Substitutions in a minibinder against arsenate reductase

The target was arsenate reductase from Roseobacteraceae.

Target sequence: MITLWHNPRCSKSRQTLGLIEQAKVDVTIRRYMDDAPTKAELLAASKALGLRPIDMMRTGEAKFKELNLSKTSSDDDLLRAMAEFPVLIERPIAFKGTAAIIGRPPEAIKPLWAGGASR

Starting binder sequence: SSYEEKLEDLRMYQEDFADDLKRVDPSIELKDLENGPSPRVRRIMRKLYKTNPFFRKEYDEYMRLLKENFPEEYRRQ

The two are predicted to dock like this:
Amino acid sequence: MITLWHNPRCSKSRQTLGLIEQAKVDVTIRRYMDDAPTKAELLAASKALGLRPIDMMRTGEAKFKELNLSKTSSDDDLLRAMAEFPVLIERPIAFKGTAAIIGRPPEAIKPLWAGGASR
Amino acid sequence: SSYEEKLEDLRMYQEDFADDLKRVDPSIELKDLENGPSPRVRRIMRKLYKTNPFFRKEYDEYMRLLKENFPEEYRRQ
Repeated sequence: MITLWHNPRCSKSRQTLGLIEQAKVDVTIRRYMDDAPTKAELLAASKALGLRPIDMMRTGEAKFKELNLSKTSSDDDLLRAMAEFPVLIERPIAFKGTAAIIGRPPEAIKPLWAGGASR
Repeated sequence: SSYEEKLEDLRMYQEDFADDLKRVDPSIELKDLENGPSPRVRRIMRKLYKTNPFFRKEYDEYMRLLKENFPEEYRRQ
């Protein structure tokens, strides 16, 4: 079972979903723009990705600048910002068990069903 | 507005294509797509179009968006 944080308006997110469907892997879709992840869920995502909160964010997004966020912002501030403004979350993110991978490129998520997700 | 939504879509396509292009040429940045592609960027995009079915599908959708909503940008392609 894969959970996909999906934005259907994003081509990488659509491509990633297409790969999961081609592989005939069960997927649960979370439309995170309409069903925003909580701060706790975002912290768990950061850990599953093995990334600092800043590294799972769209730092080129206008909202990022509007909030005066930067690489020196605390992780807590970054997590709260993503929870309040889901547009800041990099997408898509595929989860299986305790592992997660950002689908950029989309094919990077293939280890989640091919047994290579430990990296 | 509907126009603002289409503009967001355009920028999301360009962001995603920039990622694809950087995998071929790491010096490419998002700004290299925002004013129409250079001949070098065009050559890389043509190669991706021929070899990557996902890129091809998304590029066709992007060109439809441009043709219908952003005629000046469409002409720059």

All structures and effects on binding described here were computed from predicted interfaces, and none was measured.

The first mutant, Asp19 to Tyr with Asp20 to Tyr, was predicted to bind far less tightly than the starting design. These aspartates, on the binder's first helix, had formed salt bridges with target Arg104 and Lys12, respectively. The mutant could not be placed reliably, probably because bulky, neutral rings replaced two charges that complemented the target.

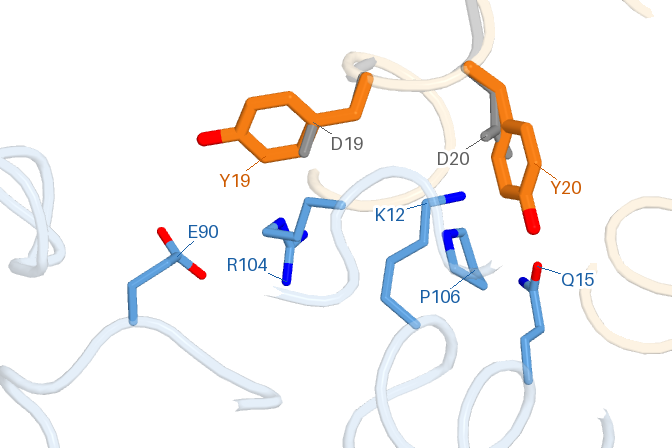
Asp19 to Tyr and Asp20 to Tyr, laid onto the earlier pose near target Lys12 and Arg104, with old side chains gray, new ones orange and target residues blue. Each close-up shows one of several predicted models, with close polar atoms joined by dashes; the discussion ignores those that don't recur across predictions.

Bearing the Met12 to Gln substitution, the binder was expected to bind less strongly. Met12, also on the first helix, had packed against target Arg9, and with glutamine the binding position became uncertain. Arginine has a hydrocarbon stem beneath its charged tip, which may favor a nonpolar neighbor over an amide.

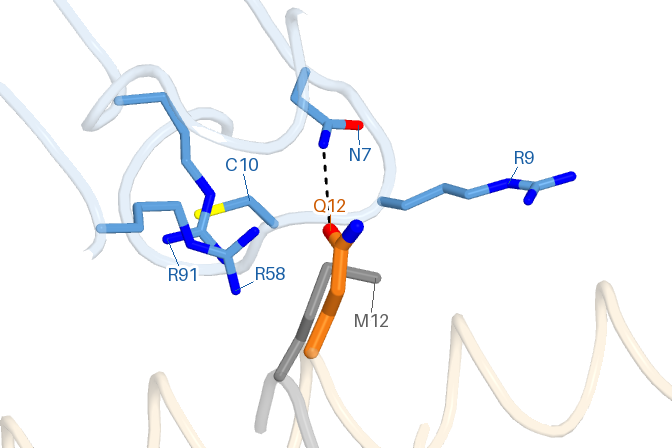
Met12 to Gln, with target Arg9, Cys10 and Arg91.

For Glu8 to Ala with Glu15 to Arg, the prediction was a loss of binding. Glu8 had paired with target Arg9, and Glu15 with target Arg58 and Arg91. No dependable arrangement emerged for the mutant. Removing one acid and reversing the charge of the other presumably suited this basic patch poorly, and the starting design remained the current lead.

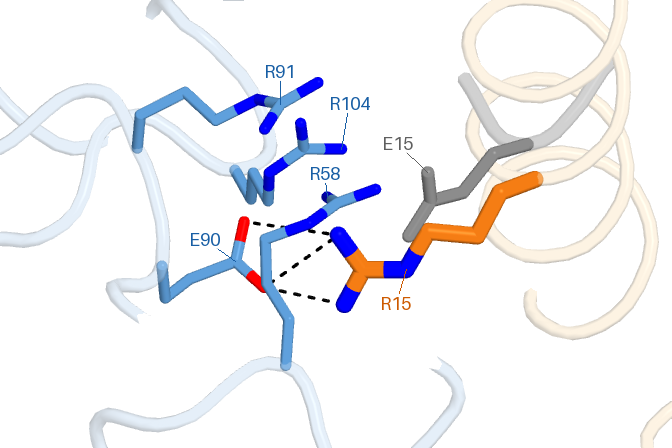
Glu15 to Arg, with target Arg58 and Arg91.

Given Phe54 to Ile and Glu68 to Lys, both on the fourth helix, the expected binding was greatly improved, and this mutant became the current lead. Phe54 had rested on target Gln15 and Leu19, whereas isoleucine kept only Gln15. Neither residue at position 68 made a lasting contact. Elsewhere, binder Glu8 switched from target Arg9 to Arg58, and binder Met12 reached target Cys10. These shifts did not readily explain so large a gain.

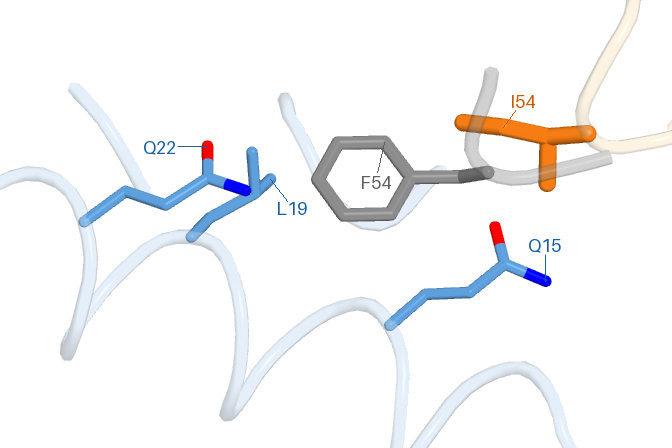
Phe54 to Ile, with target Gln15 and Leu19.

Arg11 to His with Asp19 to Glu appeared, when modeled, to impair binding. Arg11 had only grazed target Glu61 and Ala62, and histidine found no steady partner. Glu19 preserved the salt bridge to target Arg104, while binder Glu8 returned to target Arg9 and binder Met12 left target Cys10. The pair may have seated the first helix differently, and it was not kept.

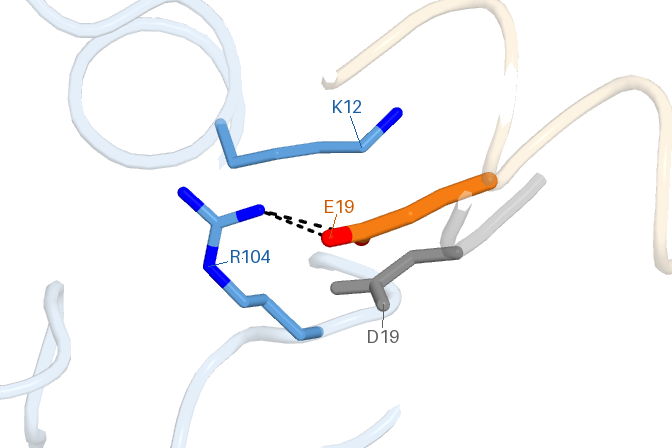
Asp19 to Glu, with target Lys12 and Arg104.

With Glu8 to Asn and Asp9 to Glu, the binder's predicted hold loosened greatly. Glu8 had bridged to target Arg58, though close to the like charge of target Glu61, and Asp9 had bridged to target Arg9. The mutant had no well-defined placement. The missing charge, the longer acid or both could have been responsible.

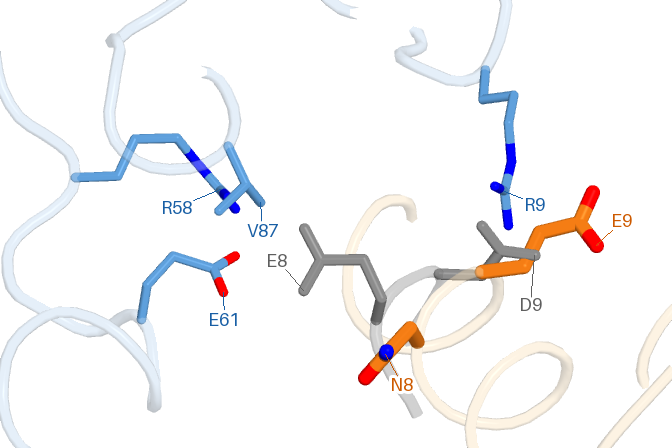
Glu8 to Asn and Asp9 to Glu, with target Arg9, Arg58 and Glu61.

The mutant carrying Arg11 to His alone was predicted to bind more tightly and became the current lead. Where arginine had merely brushed the surface, histidine hydrogen-bonded to the backbone of target Gly60, and binder Met12 gained packing against target Arg91. The compact ring seemed to fit this loop better. The result also implicated Asp19 to Glu in the earlier loss, suggesting that the acid's length mattered even when its salt bridge survived.

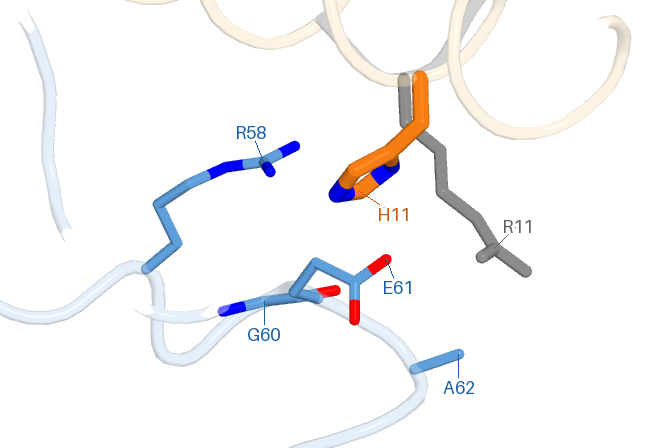
Arg11 to His, with target Gly60, Glu61 and Ala62.

Bearing Glu58 to Gln, the binder was expected to bind much less strongly. From the fourth helix, Glu58 had hydrogen-bonded to target Ser11 and formed a salt bridge with target Arg14. Glutamine packed against target Ser11, Lys12 and Gln15 and hydrogen-bonded to that lysine, while binder Arg23 lost its bridge to target Glu107. The new neutral contacts apparently could not make up for the lost charge pairs.

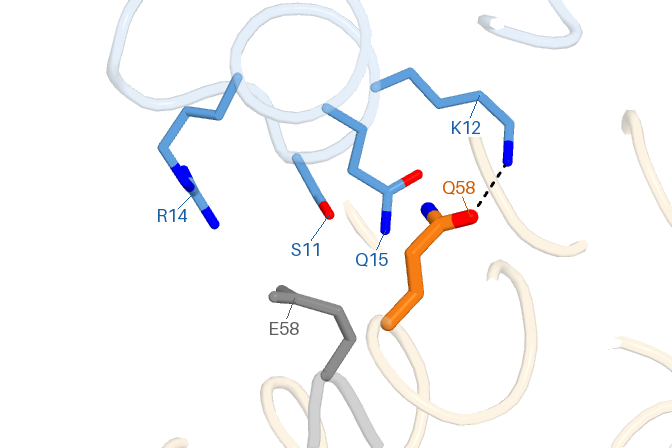
Glu58 to Gln, with target Ser11, Lys12, Arg14 and Gln15.

The prediction for Asp16 to Val was a large loss of binding. Midway along the first helix, Asp16 had lain against target Lys12 and paired with target Arg104, and the mutant could not be positioned with confidence. Valine offers nothing to those positive charges and favors helices only weakly, either of which may have contributed.

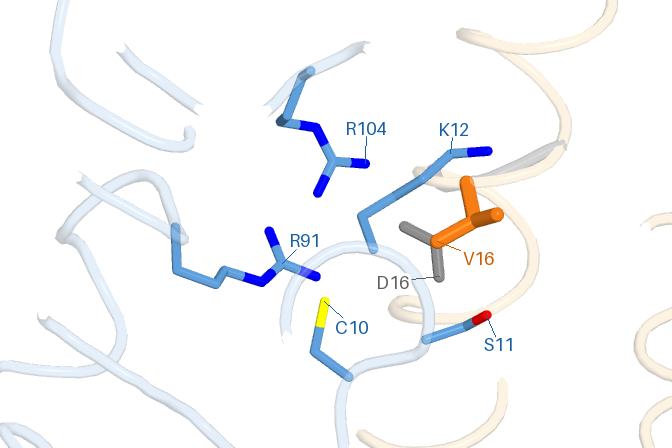
Asp16 to Val, laid onto the earlier pose near target Lys12 and Arg104.

Given Met12 to Asp, the expected binding was sharply diminished. Met12 had been nestled against target Arg9, Cys10 and Arg91, and aspartate left the complex without a reliable geometry. An acid might seem a natural partner for two arginines, but this result and the glutamine mutant both suggested a need for long, nonpolar packing.

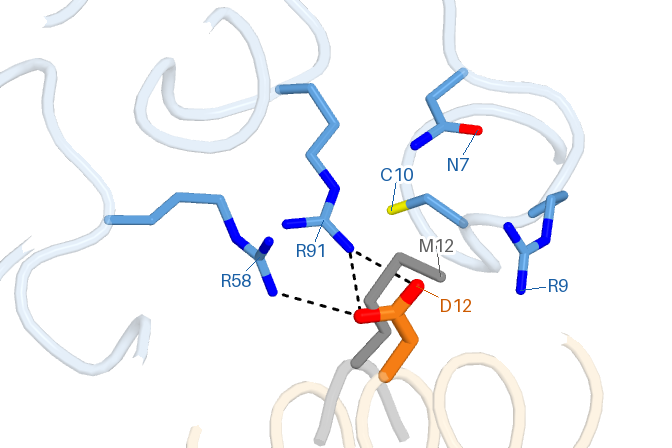
Met12 to Asp, with target Arg9, Cys10 and Arg91.

In the modeled complex, Asp9 to Tyr with His11 to Trp appeared to impair binding severely. Asp9 had supplied a salt bridge to target Arg9, and His11 the hydrogen bond to target Gly60. How the mutant would sit was unresolved. Two large rings may have crowded these loops as well as removing the polar contacts, but their effects could not be separated.

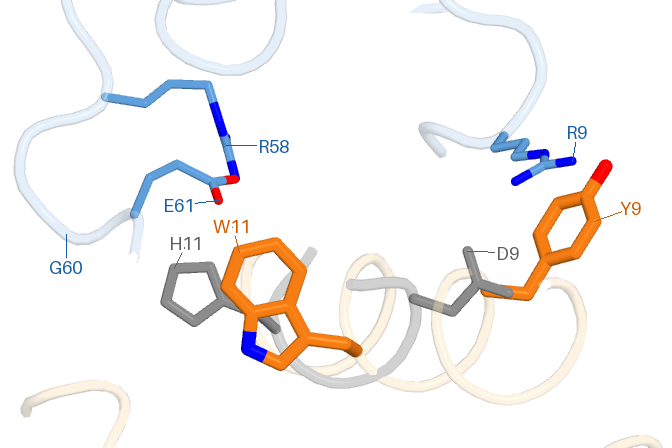
Asp9 to Tyr and His11 to Trp, with target Arg9, Arg58 and Gly60.

With Ile54 to Phe, a return to the original residue, the predicted hold loosened greatly. Both side chains packed against target Gln15, but on the first helix His11 lost its bond to target Gly60 and Met12 its contact with target Arg91. In this background isoleucine seemed to allow better seating of the whole binder, so it probably contributed to the earlier gain with Lys68.

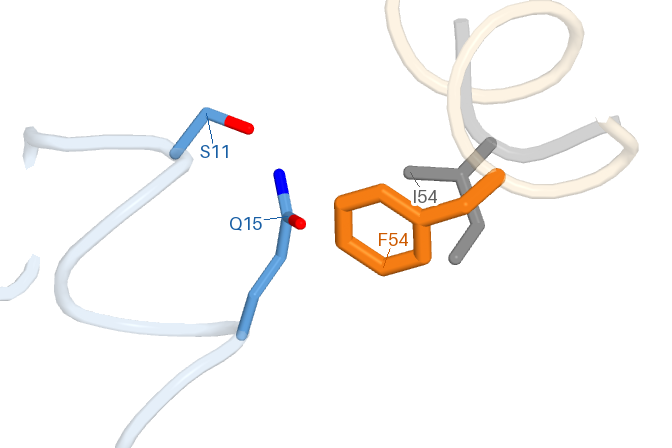
Ile54 to Phe, with target Ser11 and Gln15.

The mutant combining Ile54 to Phe with Lys57 to Gln was predicted to bind more tightly than the current lead, and replaced it. Phenylalanine now extended beyond target Gln15 to Leu19 and Pro106, and its backbone hydrogen-bonded to that glutamine. Lys57 had made no stable contact, and Gln57 only skimmed target Gln15. Binder Glu58 also gained a bridge to target Lys12. Since Phe54 alone had fared badly, Lys57 to Gln made the difference, perhaps by removing a positive charge near a basic surface and letting the ring settle.

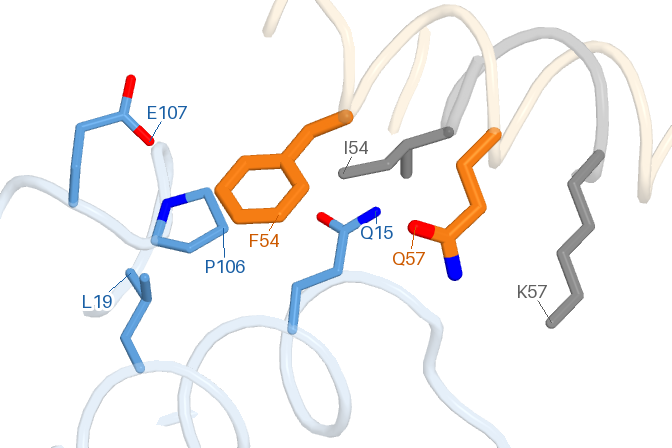
Ile54 to Phe and Lys57 to Gln, with target Gln15, Leu19 and Pro106.

Bearing Leu7 to Lys on the first helix and Leu65 to Phe on the fourth, the binder was expected to bind more strongly, and both were carried forward. Neither position touched the target consistently before or after, although binder Gln57 gained a hydrogen bond to target Gln15. Any benefit was presumably indirect and could not be assigned to either substitution.

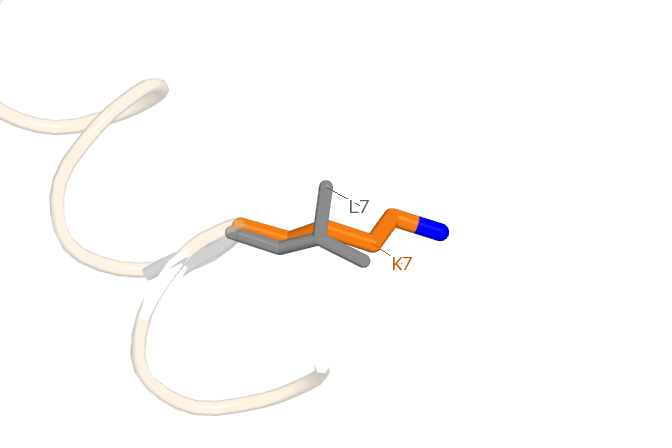
Leu7 to Lys, with no target residue near enough to be drawn.

For Met12 to Gln with Phe54 to Val, the prediction was a large loss of binding. Gln12 stayed against target Arg9 but exchanged packing on target Arg91 for a hydrogen bond. Val54 kept the backbone bond to target Gln15 and the contact with Pro106, but no longer packed on Gln15 or Leu19. Binder Glu8 also lost its bridge to target Arg9. Reduced nonpolar contact at both sites was a plausible cause, consistent with the earlier result for Gln12 alone.

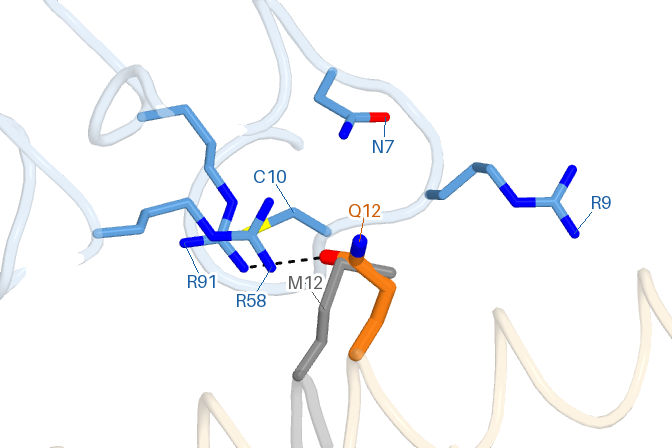
Met12 to Gln, with target Arg9, Cys10 and Arg91.

Given Glu8 to Val and Gln57 to Val, the expected binding was diminished. The salt bridge from Glu8 to target Arg9 and the hydrogen bond from Gln57 to target Gln15 both gave way to glancing contacts, and binder Phe54 drew away from target Pro106. Short, nonpolar side chains seemed unable to replace this pair of longer, polar ones.

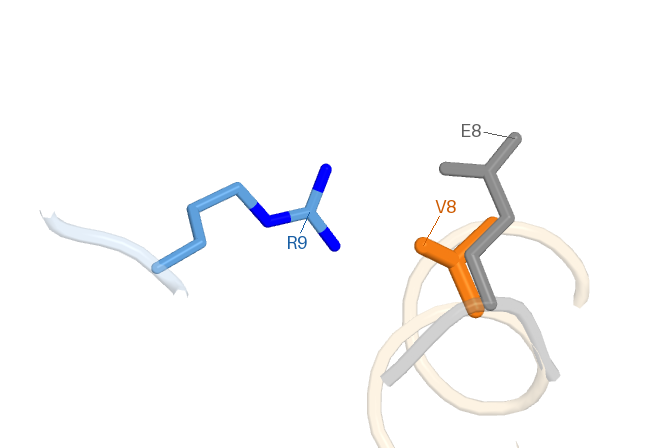
Glu8 to Val, with target Arg9.

Modeled together, Glu15 to Phe and Phe54 to Leu appeared to impair binding severely. Glu15 had bridged target Arg58 and Arg91, whereas phenylalanine engaged nothing steadily. Leu54 retained target Gln15 and Pro106 but missed Leu19, and the hydrogen bonds from binder His11 and Gln57 disappeared. Losing the two salt bridges was a likely cause, though the leucine may have shared in the effect.

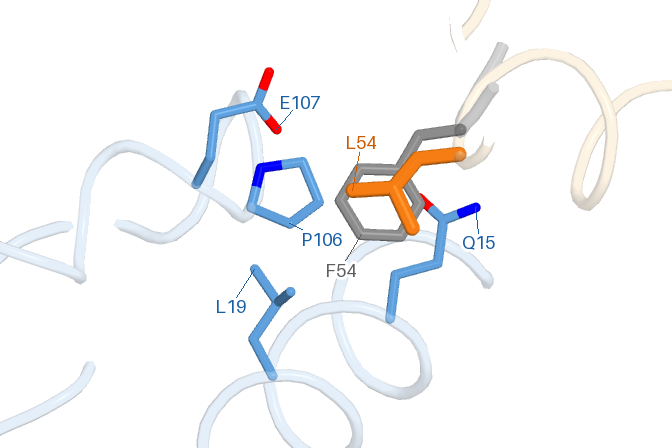
Phe54 to Leu, with target Gln15, Leu19 and Pro106.

The best design overall carried Leu7 to Lys, Arg11 to His, Lys57 to Gln, Leu65 to Phe and Glu68 to Lys, with Phe54 restored. Its interface was modeled with confidence, and it was predicted to bind far better than the starting design.

Final binder sequence: SSYEEKKEDLHMYQEDFADDLKRVDPSIELKDLENGPSPRVRRIMRKLYKTNPFFRQEYDEYMRFLKKNFPEEYRRQ

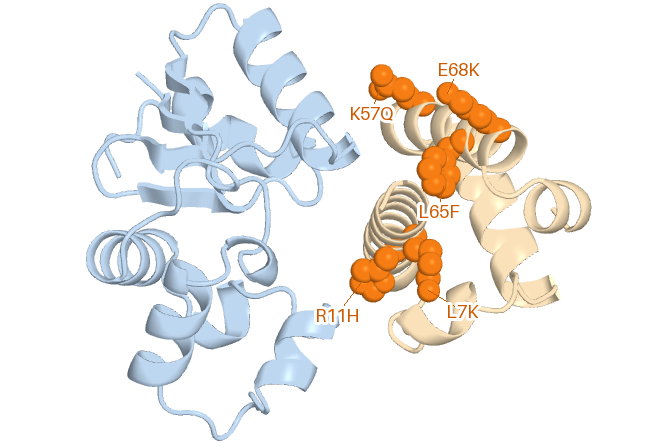
The final complex, with the target pale blue, the binder pale orange and side chains that differ from the start as orange spheres.

Overall, the predictions favored an acidic binder face against the target's arginines and lysine. On the first helix, Glu8 and Asp9 met target Arg9, Glu15 met target Arg58 and Arg91, Asp16 and Asp19 met target Arg104, and Asp20 met target Lys12. On the fourth, Glu58 and Glu61 paired with target Lys12 and Arg14. Among these acids, the predictions preferred nonpolar methionine at binder position 12 and a compact hydrogen-bonding histidine at 11. Position 54 suited a hydrophobic side chain chosen with its neighbor in mind: isoleucine alongside Lys57 or, better, phenylalanine alongside Gln57.

The predictions disfavored neutralizing or reversing the acids, lengthening Asp19, and making position 12 polar. The evidence was most direct at binder positions 12, 16, 19 and 58, since the other tested acids were changed only in pairs.